Mutations in a minibinder against SecD

The target is preprotein translocase subunit SecD from Armatimonas, possibly a single domain of it.

Target sequence: MCTLTTSLTLLLLVLAGCQKSAPPTPLTFYTLSATKVEGGQFLDTEHYPKLGYIAATPELSLTHLESATPQTTSPKGSKASVIQVRLTPDDTKKLTAFTQGALHKTIVIRLGKTILMAPKVNEALTRPDLGIALREGPNTQTIEAGLKKLAE

Starting binder sequence: MKAKIYLFDFDEEVDVDLSPEILAALKEAAKEGTSVFIEYEVPEPKPGKKKKKAVKAVQYYFEPLYDDDELEVWVQSENGKLIGKITLD

Computed backbone of the complex, before any changes:
């Protein structure tokens, strides 16, 4: 009787201490396809009109970054913002494997539904650092905050 | 083949030898308004020194410039920092 009451009290404290904000929106990677993908979607946005198809689930999904640092110096007249992200060693290996499989293809990098980049892969990425160059726009602060939240 | 890179931190242009394959990849990406993941070496000028430091560049750029006379490609270092730009013919 006392043991059950004590266990319930401790359980409630643990549950209250474990209630945190929703997990952050992941940084996701897809291979772009010119043809329909079963269960996937067609990407067609203002900055990426008629881009192509992606699968329903990303090929790589990063839920944690070691860091996300906006570049503090940019040349005047630059229309790009750059955020330097650093991956964990394990996720770097996954990114290398993903980019090896996507050689000479276009990939799509997203934060949630927002397309950040759609680069062509001329060689695999083997380093933990990735500079995410964003188009000038009103979303830059929101994207920066989202990437920084992954680095917390 | 030589290209000119303007290095922001040095306020200086340097010559870089690019293979025809790398140059073509950079030109194609710039014309299509896309980035390209590609690696090559970029010398850094040092005043009064005989030998320039070389750094690796990894190209992640977002804003290729479409004009009739030139294409611009943003140059990033291996740690993803924007360090300069190449003007392509």
């Amino acid at each position: 009787m006392c043991t059950l009451t004590t266990s319930l009290t401790l359980l409630l404290l643990v549950l209250a201490g474990c209630q945190k904000s929703a997990p952050p929106t992941p940084l996701t990677f897809y291979t772009l396809s010119a043809t329909k993908v079963e269960g996937g979607q067609f990407l067609d946005t203002e900055h990426y009109p008629k881009l192509g198809y992606i699968a329903a689930t990303p090929e790589l999904s990063l839920t944690h970054l070691e860091s996300a640092t906006p570049q503090t110096t940019s040349p005047k007249g630059s229309k790009a913002s750059v955020i330097q992200v650093r991956l964990t060693p394990d996720d770097t290996k996954k990114l290398t494997a993903f980019t090896q499989g996507a050689l000479h293809k276009t990939i799509v990098i997203r934060l949630g539904k927002t397309i950040l980049m759609a680069p062509k892969v001329n060689e695999a990425l083997t380093r933990p650092d990735l500079g995410i160059a964003l188009r000038e726009g009103p979303n830059t602060q929101t994207i920066e905050a989202g990437l920084k939240k992954l680095a917390e | 083949m030589k290209a000119k890179i303007y290095l922001f931190d040095f306020d200086e242009e340097v010559d870089v030898d690019l293979s025809p394959e790398i140059l073509a990849a950079l030109k194609e990406a710039a014309k299509e308004g896309t980035s390209v993941f590609i690696e090559y070496e970029v010398p850094e000028p040092k005043p009064g020194k005989k030998k320039k430091k070389a750094v690796k560049a990894v190209q992640y750029y977002f804003e290729p410039l479409y004009d009739d006379d030139e294409l611009e490609v943003w140059v990033q270092s291996e740690n993803g920092k924007l360090i300069g730009k190449i003007t392509l013919d």

Every structure and outcome here comes from computation, not from laboratory measurement.

What happens when the starting binder, the first parent, takes S35H, F37Y, K56R and E78L together?

The calculation strongly disfavors this design and finds no reliable placement for it. In the parent, Ser35 and Phe37 lie in a strand that pairs with the target's backbone, Lys56 sits near the like-charged target Arg127, and Glu78 forms a salt bridge with that arginine. Leucine cannot keep the bridge, but the four mutations' effects cannot be separated here.

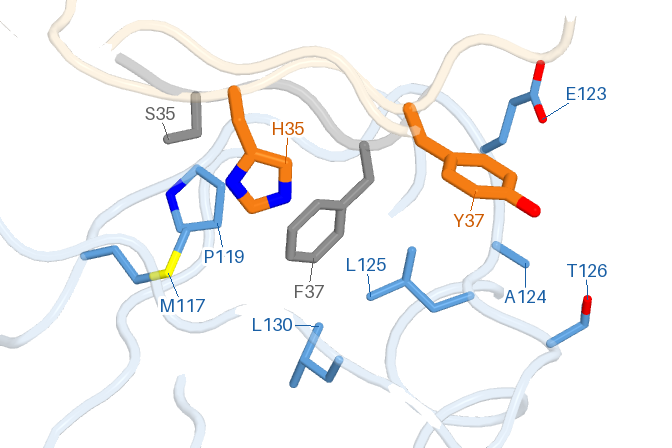
F37Y and S35H near target Met117, Pro119, Leu125 and Leu130, with old side chains gray, new ones orange and target residues blue. In every panel, a dashed line is a polar contact in that particular model; only those that persist from model to model count as bonds in the text.

How does K81D, in a binder loop, compare with the parent?

It is predicted to impair binding. The parent's Lys81 rests against target Gln84. Aspartate is shorter and oppositely charged, so it may lose that contact, although the modelled complex is too uncertain to show this.

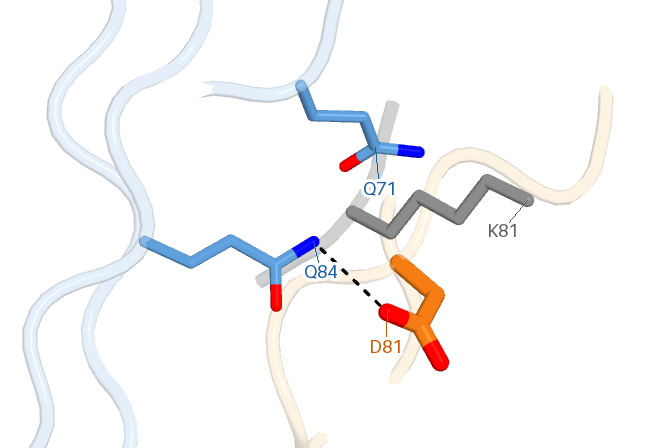
K81D beside target Gln71 and Gln84.

What does N79Q do in the same loop?

The predicted effect is neutral, and the parent stays. Glutamine is one carbon longer than asparagine, but both lie against target Asp129 and hydrogen-bond to target Gln84. That bond uses the binder's backbone, which may explain the tolerance.

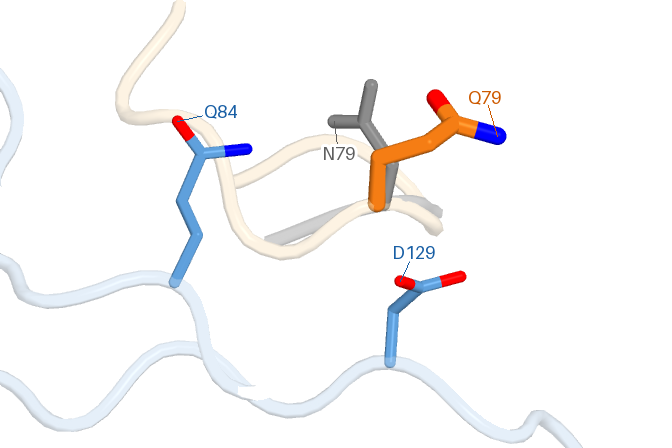
N79Q with target Gln84 and Asp129.

How does a design with F37Y, F62L, E78D and L82K fare?

It is expected to hurt greatly, and its position on the target is unresolved. The parent's Leu82 touches target Pro75 and Val82, a nonpolar surface that probably suits lysine poorly. Shortening binder Glu78 could strain its salt bridge, while binder Phe62 only grazes target Arg135. F37Y recurs, again mixed with other changes.

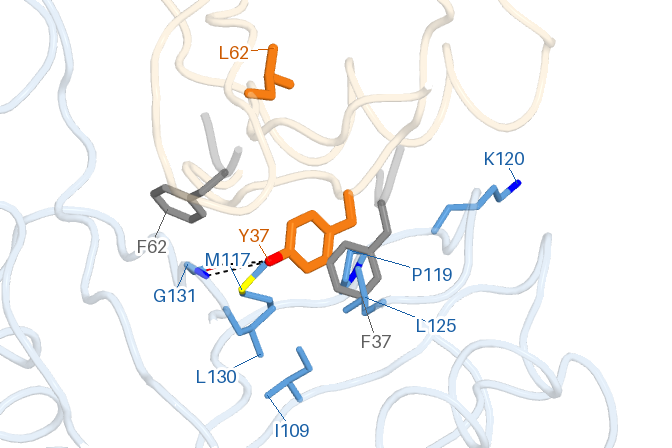
F37Y and F62L, with target residues including Met117, Pro119 and Leu130.

What is the effect of F37Y alone?

It is predicted to diminish binding sharply. The parent's Phe37 nestles among target Ile107, Met117, Pro119, Val121, Leu125 and Leu130, while its backbone hydrogen-bonds to target Lys120, Asn122 and Glu123. With tyrosine, no dependable complex emerges. The added hydroxyl probably lacks room or a polar partner in this hydrophobic pocket, which could account for both earlier designs containing it.

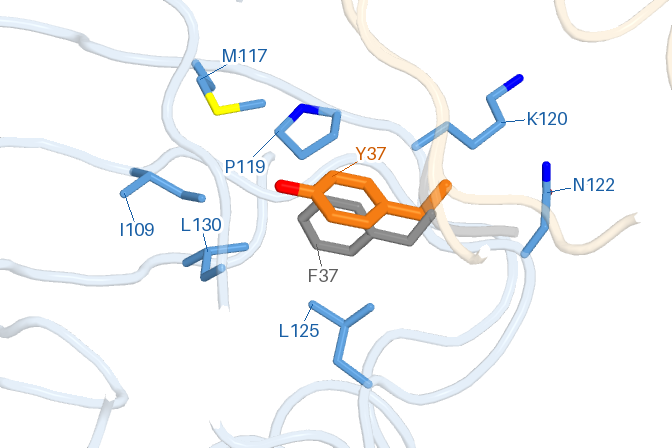
F37Y among target Ile109, Met117, Pro119, Leu125 and Leu130.

What follows from combining E32Q, F62M and L82M?

The predicted effect is negative, and the new contacts cannot be read reliably. In the parent, helical Glu32 makes no lasting target contact and Phe62 makes very little. Leu82 is the most engaged, so placing flexible methionine against target Pro75 and Val82 is a plausible cause, though not an isolated one.

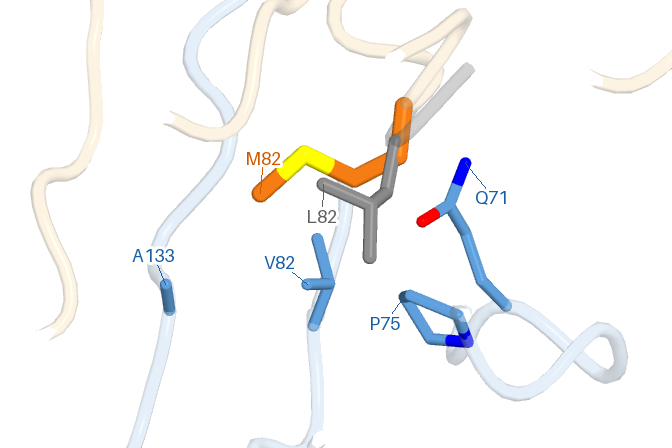
L82M near target Gln71, Pro75, Val82 and Ala133.

How does the calculation treat F37L?

It disfavors the design, though less severely than F37Y, and leaves the binding geometry uncertain. Leucine preserves the nonpolar character that the target's pocket seems to need, but probably fills it less fully than a flat phenyl ring.

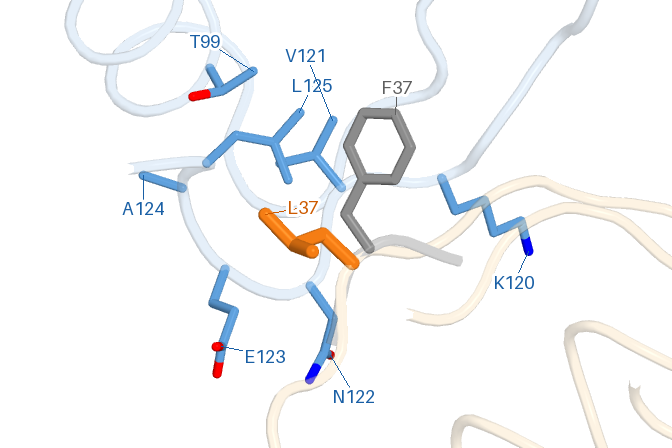
F37L laid onto the parent's pose, near target Lys120, Val121, Asn122 and Leu125.

What comes of Y61F, which removes a hydroxyl from a binder loop?

It is predicted to improve binding, and this design becomes the parent. Tyr61 only brushes target Ala133, and Phe61 has no consistent contact. Elsewhere, binder Leu65 settles against target Arg135, while binder Gly33 loses its backbone hydrogen bond to that residue. These contacts do not clearly explain the gain.

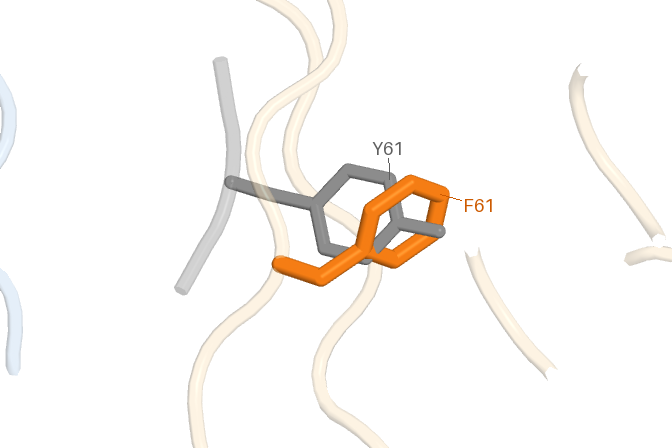
Y61F with the earlier binder laid onto the new pose and no target residue near enough to draw.

What happens with E39K, Y40F, K56Q and Y60A together?

The combination is expected to help, and all four mutations carry forward. Binder Glu39 has a salt bridge to target Arg127 but sits near the like-charged target Glu123; Lys39 instead lies against that glutamate. K56Q removes a positive charge near target Arg127. Binder position 40 stays out of contact, and Y60A gives up contact with target Met117.

The binder also shifts. Its Gln76 reaches target Gly131 and its Asn79 hydrogen-bonds to target Arg127, while it loses the Glu78 salt bridge and the packing of Phe62 and Leu65. Relief of charge repulsion is a reasonable explanation, but no single mutation can take the credit.

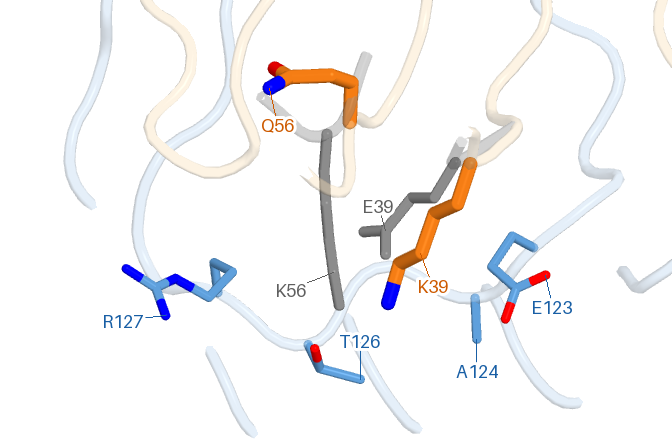
E39K and K56Q near target Glu123 and Arg127.

How does this parent respond to K81P?

The mutation is predicted to diminish binding. Binder Lys81 now leans on target Gln71, whereas proline only skims target Gln71 and Gln84. The binder moves, separating its Trp74 from target Ser78 and Ala80 and its Gln76 from target Gly131. New contacts with target Lys120 and Lys79 apparently do not compensate. Proline's restricted backbone may distort the loop.

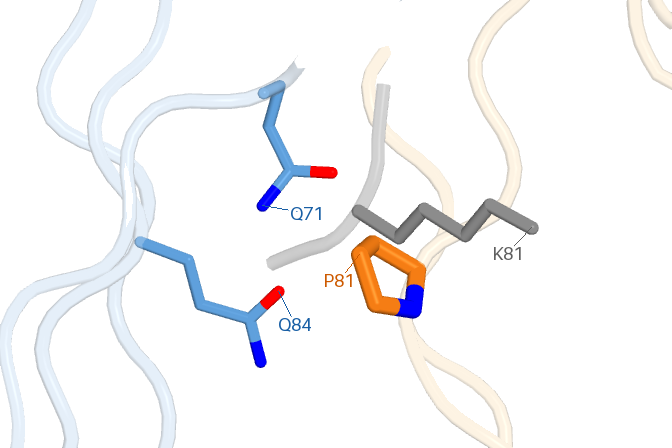
K81P beside target Gln71 and Gln84.

What do I38K, K39L, Y66M and L82S do as a group?

Their predicted effect is strongly negative, with no trustworthy arrangement of the complex. The parent's Ile38 and Lys39 contact target Asn122 and Glu123, respectively, its Leu82 covers target Val82, and its Tyr66 has no stable partner. Lost nonpolar packing and the loss of a positive charge near target Glu123 could both contribute.

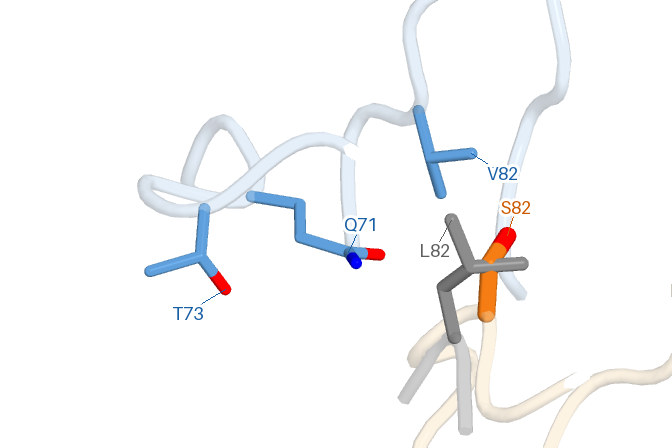
L82S with target Gln71, Thr73 and Val82.

Where does K85R, in a binder strand, leave the design?

Predicted binding is essentially unchanged, so the parent is kept. Lys85 scarcely reaches target Lys76, and arginine keeps the charge without finding a steady partner. Binder Glu28 gains a salt bridge to target Lys120 and binder Phe61 meets target Ala133, with no clear net benefit.

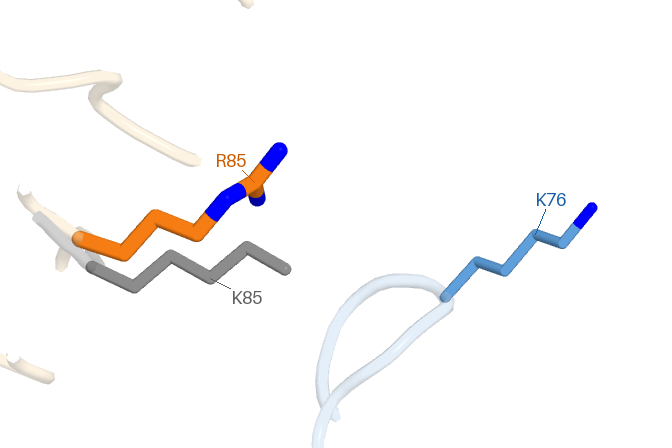
K85R near target Lys76.

What is predicted for G33Y, F37R and E63D?

This design is heavily disfavored by the calculation and cannot be placed with confidence. The parent's Gly33 and Glu63 make only glancing contact with target Arg135. F37R is the likeliest cause, since it brings a charge to the hydrophobic pocket, though it is not tested alone.

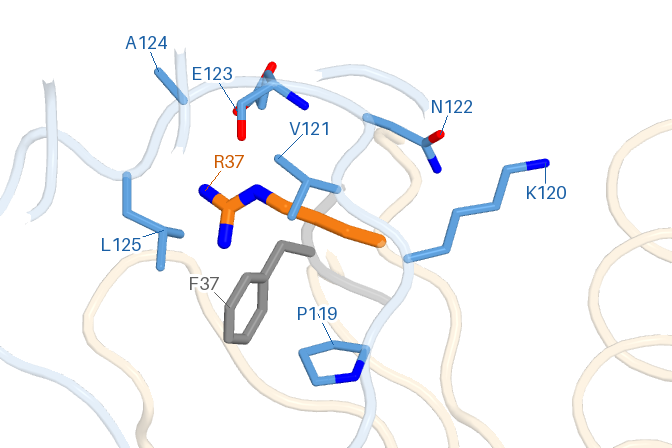
F37R near target Pro119, Val121, Glu123 and Leu125.

How does Q76F, in a binder strand, fare?

It is predicted to boost binding and joins the parent. Gln76 contacts target Gly131; phenylalanine keeps that contact and extends to target Val82. Nearby binder Trp74 gains contacts with target Val82 and Ala133, and binder Glu28 forms its bridge to target Lys120. Because glycine has no side chain, it probably leaves room for the ring to cover this nonpolar face of the target's strands.

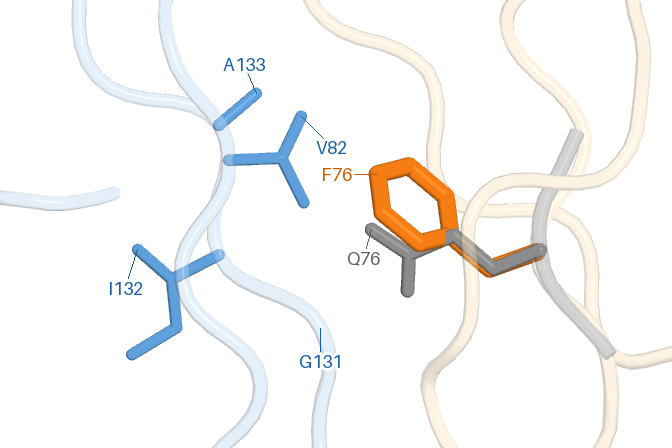
Q76F with target Val82, Gly131, Ile132 and Ala133.

What results from G33K, K39R and F62D together?

The design is favored by the calculation and becomes the parent. Binder Phe62 has no persistent contact at this stage, whereas Asp62 hydrogen-bonds to target His47 and forms a salt bridge with target Arg135. Binder Arg39 stays against target Glu123, and position 33 remains unengaged. The binder's Thr34, Gln56 and Leu65 also gain hydrogen bonds to the backbones of target Ala118, Asp129 and Lys79, respectively. F62D offers the most direct explanation, but its share is not isolated.

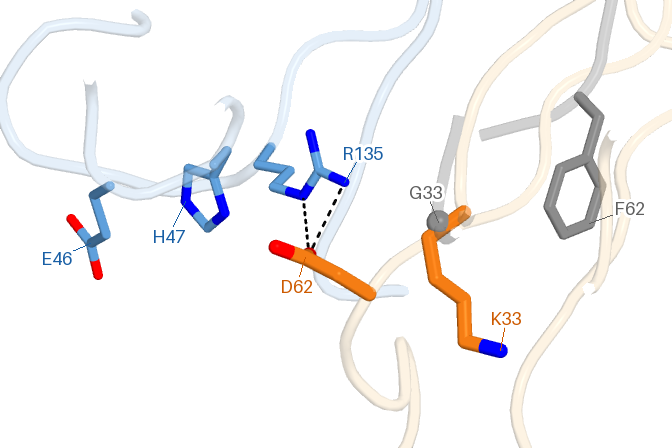
F62D and G33K with target Glu46, His47 and Arg135, the earlier binder laid onto the new pose.

What does F37N do to this parent?

It is predicted to impair binding severely. Asn37 keeps the backbone hydrogen bonds to target Lys120, Asn122 and Glu123 and still touches target Leu125, but loses target Met117, Pro119, Val121 and Leu130. Binder Tyr66 picks up a contact with target Pro75. Strand pairing therefore seems unable to substitute for filling the pocket.

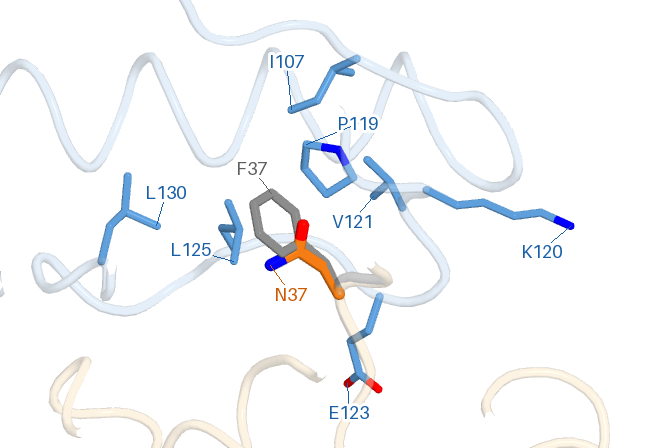
F37N among target Ile107, Pro119, Val121, Leu125 and Leu130.

How does F61E compare with the parent?

It is expected to hurt. By now binder Phe61 lies against target Ala133 and Arg135. Glutamate hardly reaches that arginine despite its complementary charge, and neighboring binder Asp62 loses its hydrogen bond to target His47. The ring may both supply packing and help position the loop.

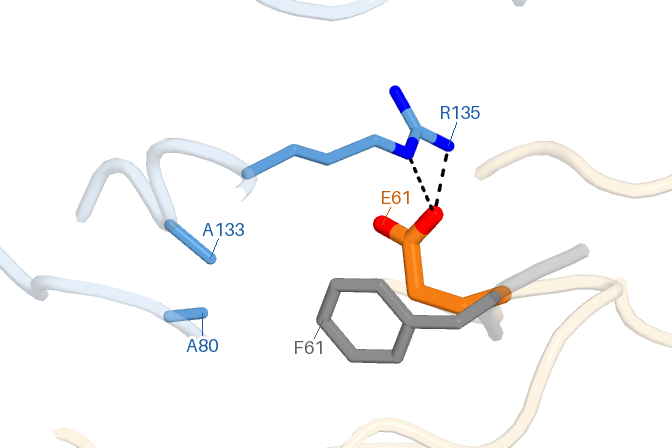
F61E near target Ala80, Ala133 and Arg135.

What is the outcome of F8H, F37S, A60T and L82S?

The predicted effect is large and negative. Binder Ser37 keeps the strand pairing and adds hydrogen bonds to the target's backbone, but gives up the pocket contacts. Binder Ser82 retains target Gln71 and Val82 but loses Pro75. Binder His8 touches target Thr73 as well as Pro75, and position 60 stays unengaged. Elsewhere, binder Arg39 gains a salt bridge to target Glu123, while binder Gln56 and Leu65 lose hydrogen bonds. The vacated pocket probably matters most, although the other mutations may contribute.

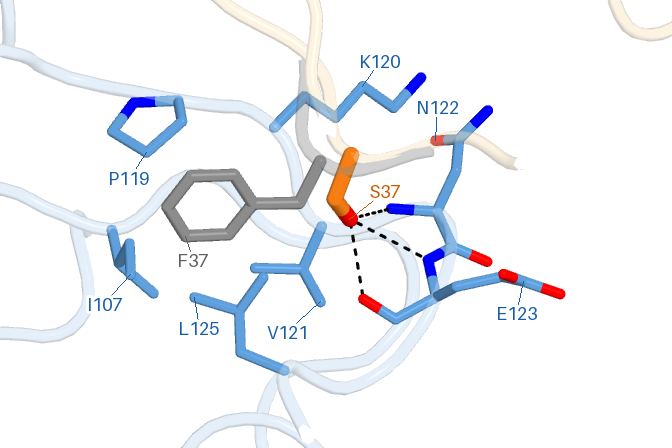
F37S among target Ile107, Pro119, Val121, Asn122, Glu123 and Leu125.

The best design overall carries G33K, E39R (by way of lysine), Y40F, K56Q, Y60A, Y61F, F62D and Q76F, and is predicted to bind far better than the start.

Final binder sequence: MKAKIYLFDFDEEVDVDLSPEILAALKEAAKEKTSVFIRFEVPEPKPGKKKKKAVQAVQAFDEPLYDDDELEVWVFSENGKLIGKITLD

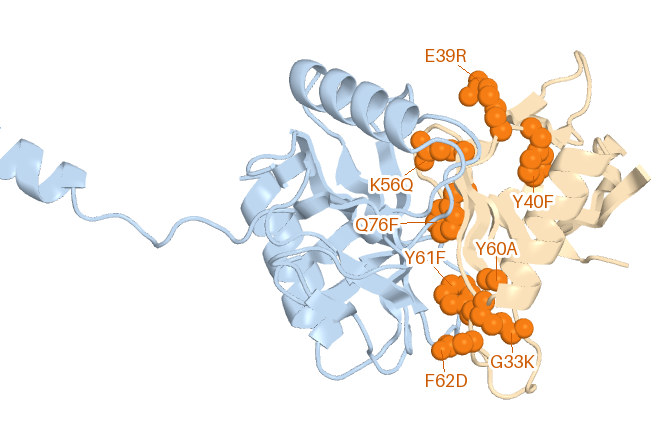
The final complex, with the target pale blue, the binder pale orange and side chains that differ from the start as orange spheres.

Against this target, the predictions favor above all a phenylalanine at binder position 37, on a strand that pairs with target Lys120, Asn122 and Glu123. Its ring occupies the pocket formed by target Met117, Pro119, Val121, Leu125 and Leu130. Tyrosine, leucine and asparagine are each disfavored there, as are combinations containing arginine or serine. The predictions also favor a second nonpolar patch, where binder Phe8, Trp74, Phe76 and Leu82 together cover target Pro75, Val82, Gly131 and Ala133, with binder Phe61 alongside.

Around these patches, the favored combinations suit the target's charges: aspartate at binder position 62 near target Arg135 and His47, a positive residue at 39 near target Glu123, and neutral glutamine at 56 in place of a lysine near target Arg127. The predictions argue against aspartate or proline at binder position 81 and glutamate at 61. They also support keeping binder Leu82, though less firmly, since it is only ever changed alongside other residues.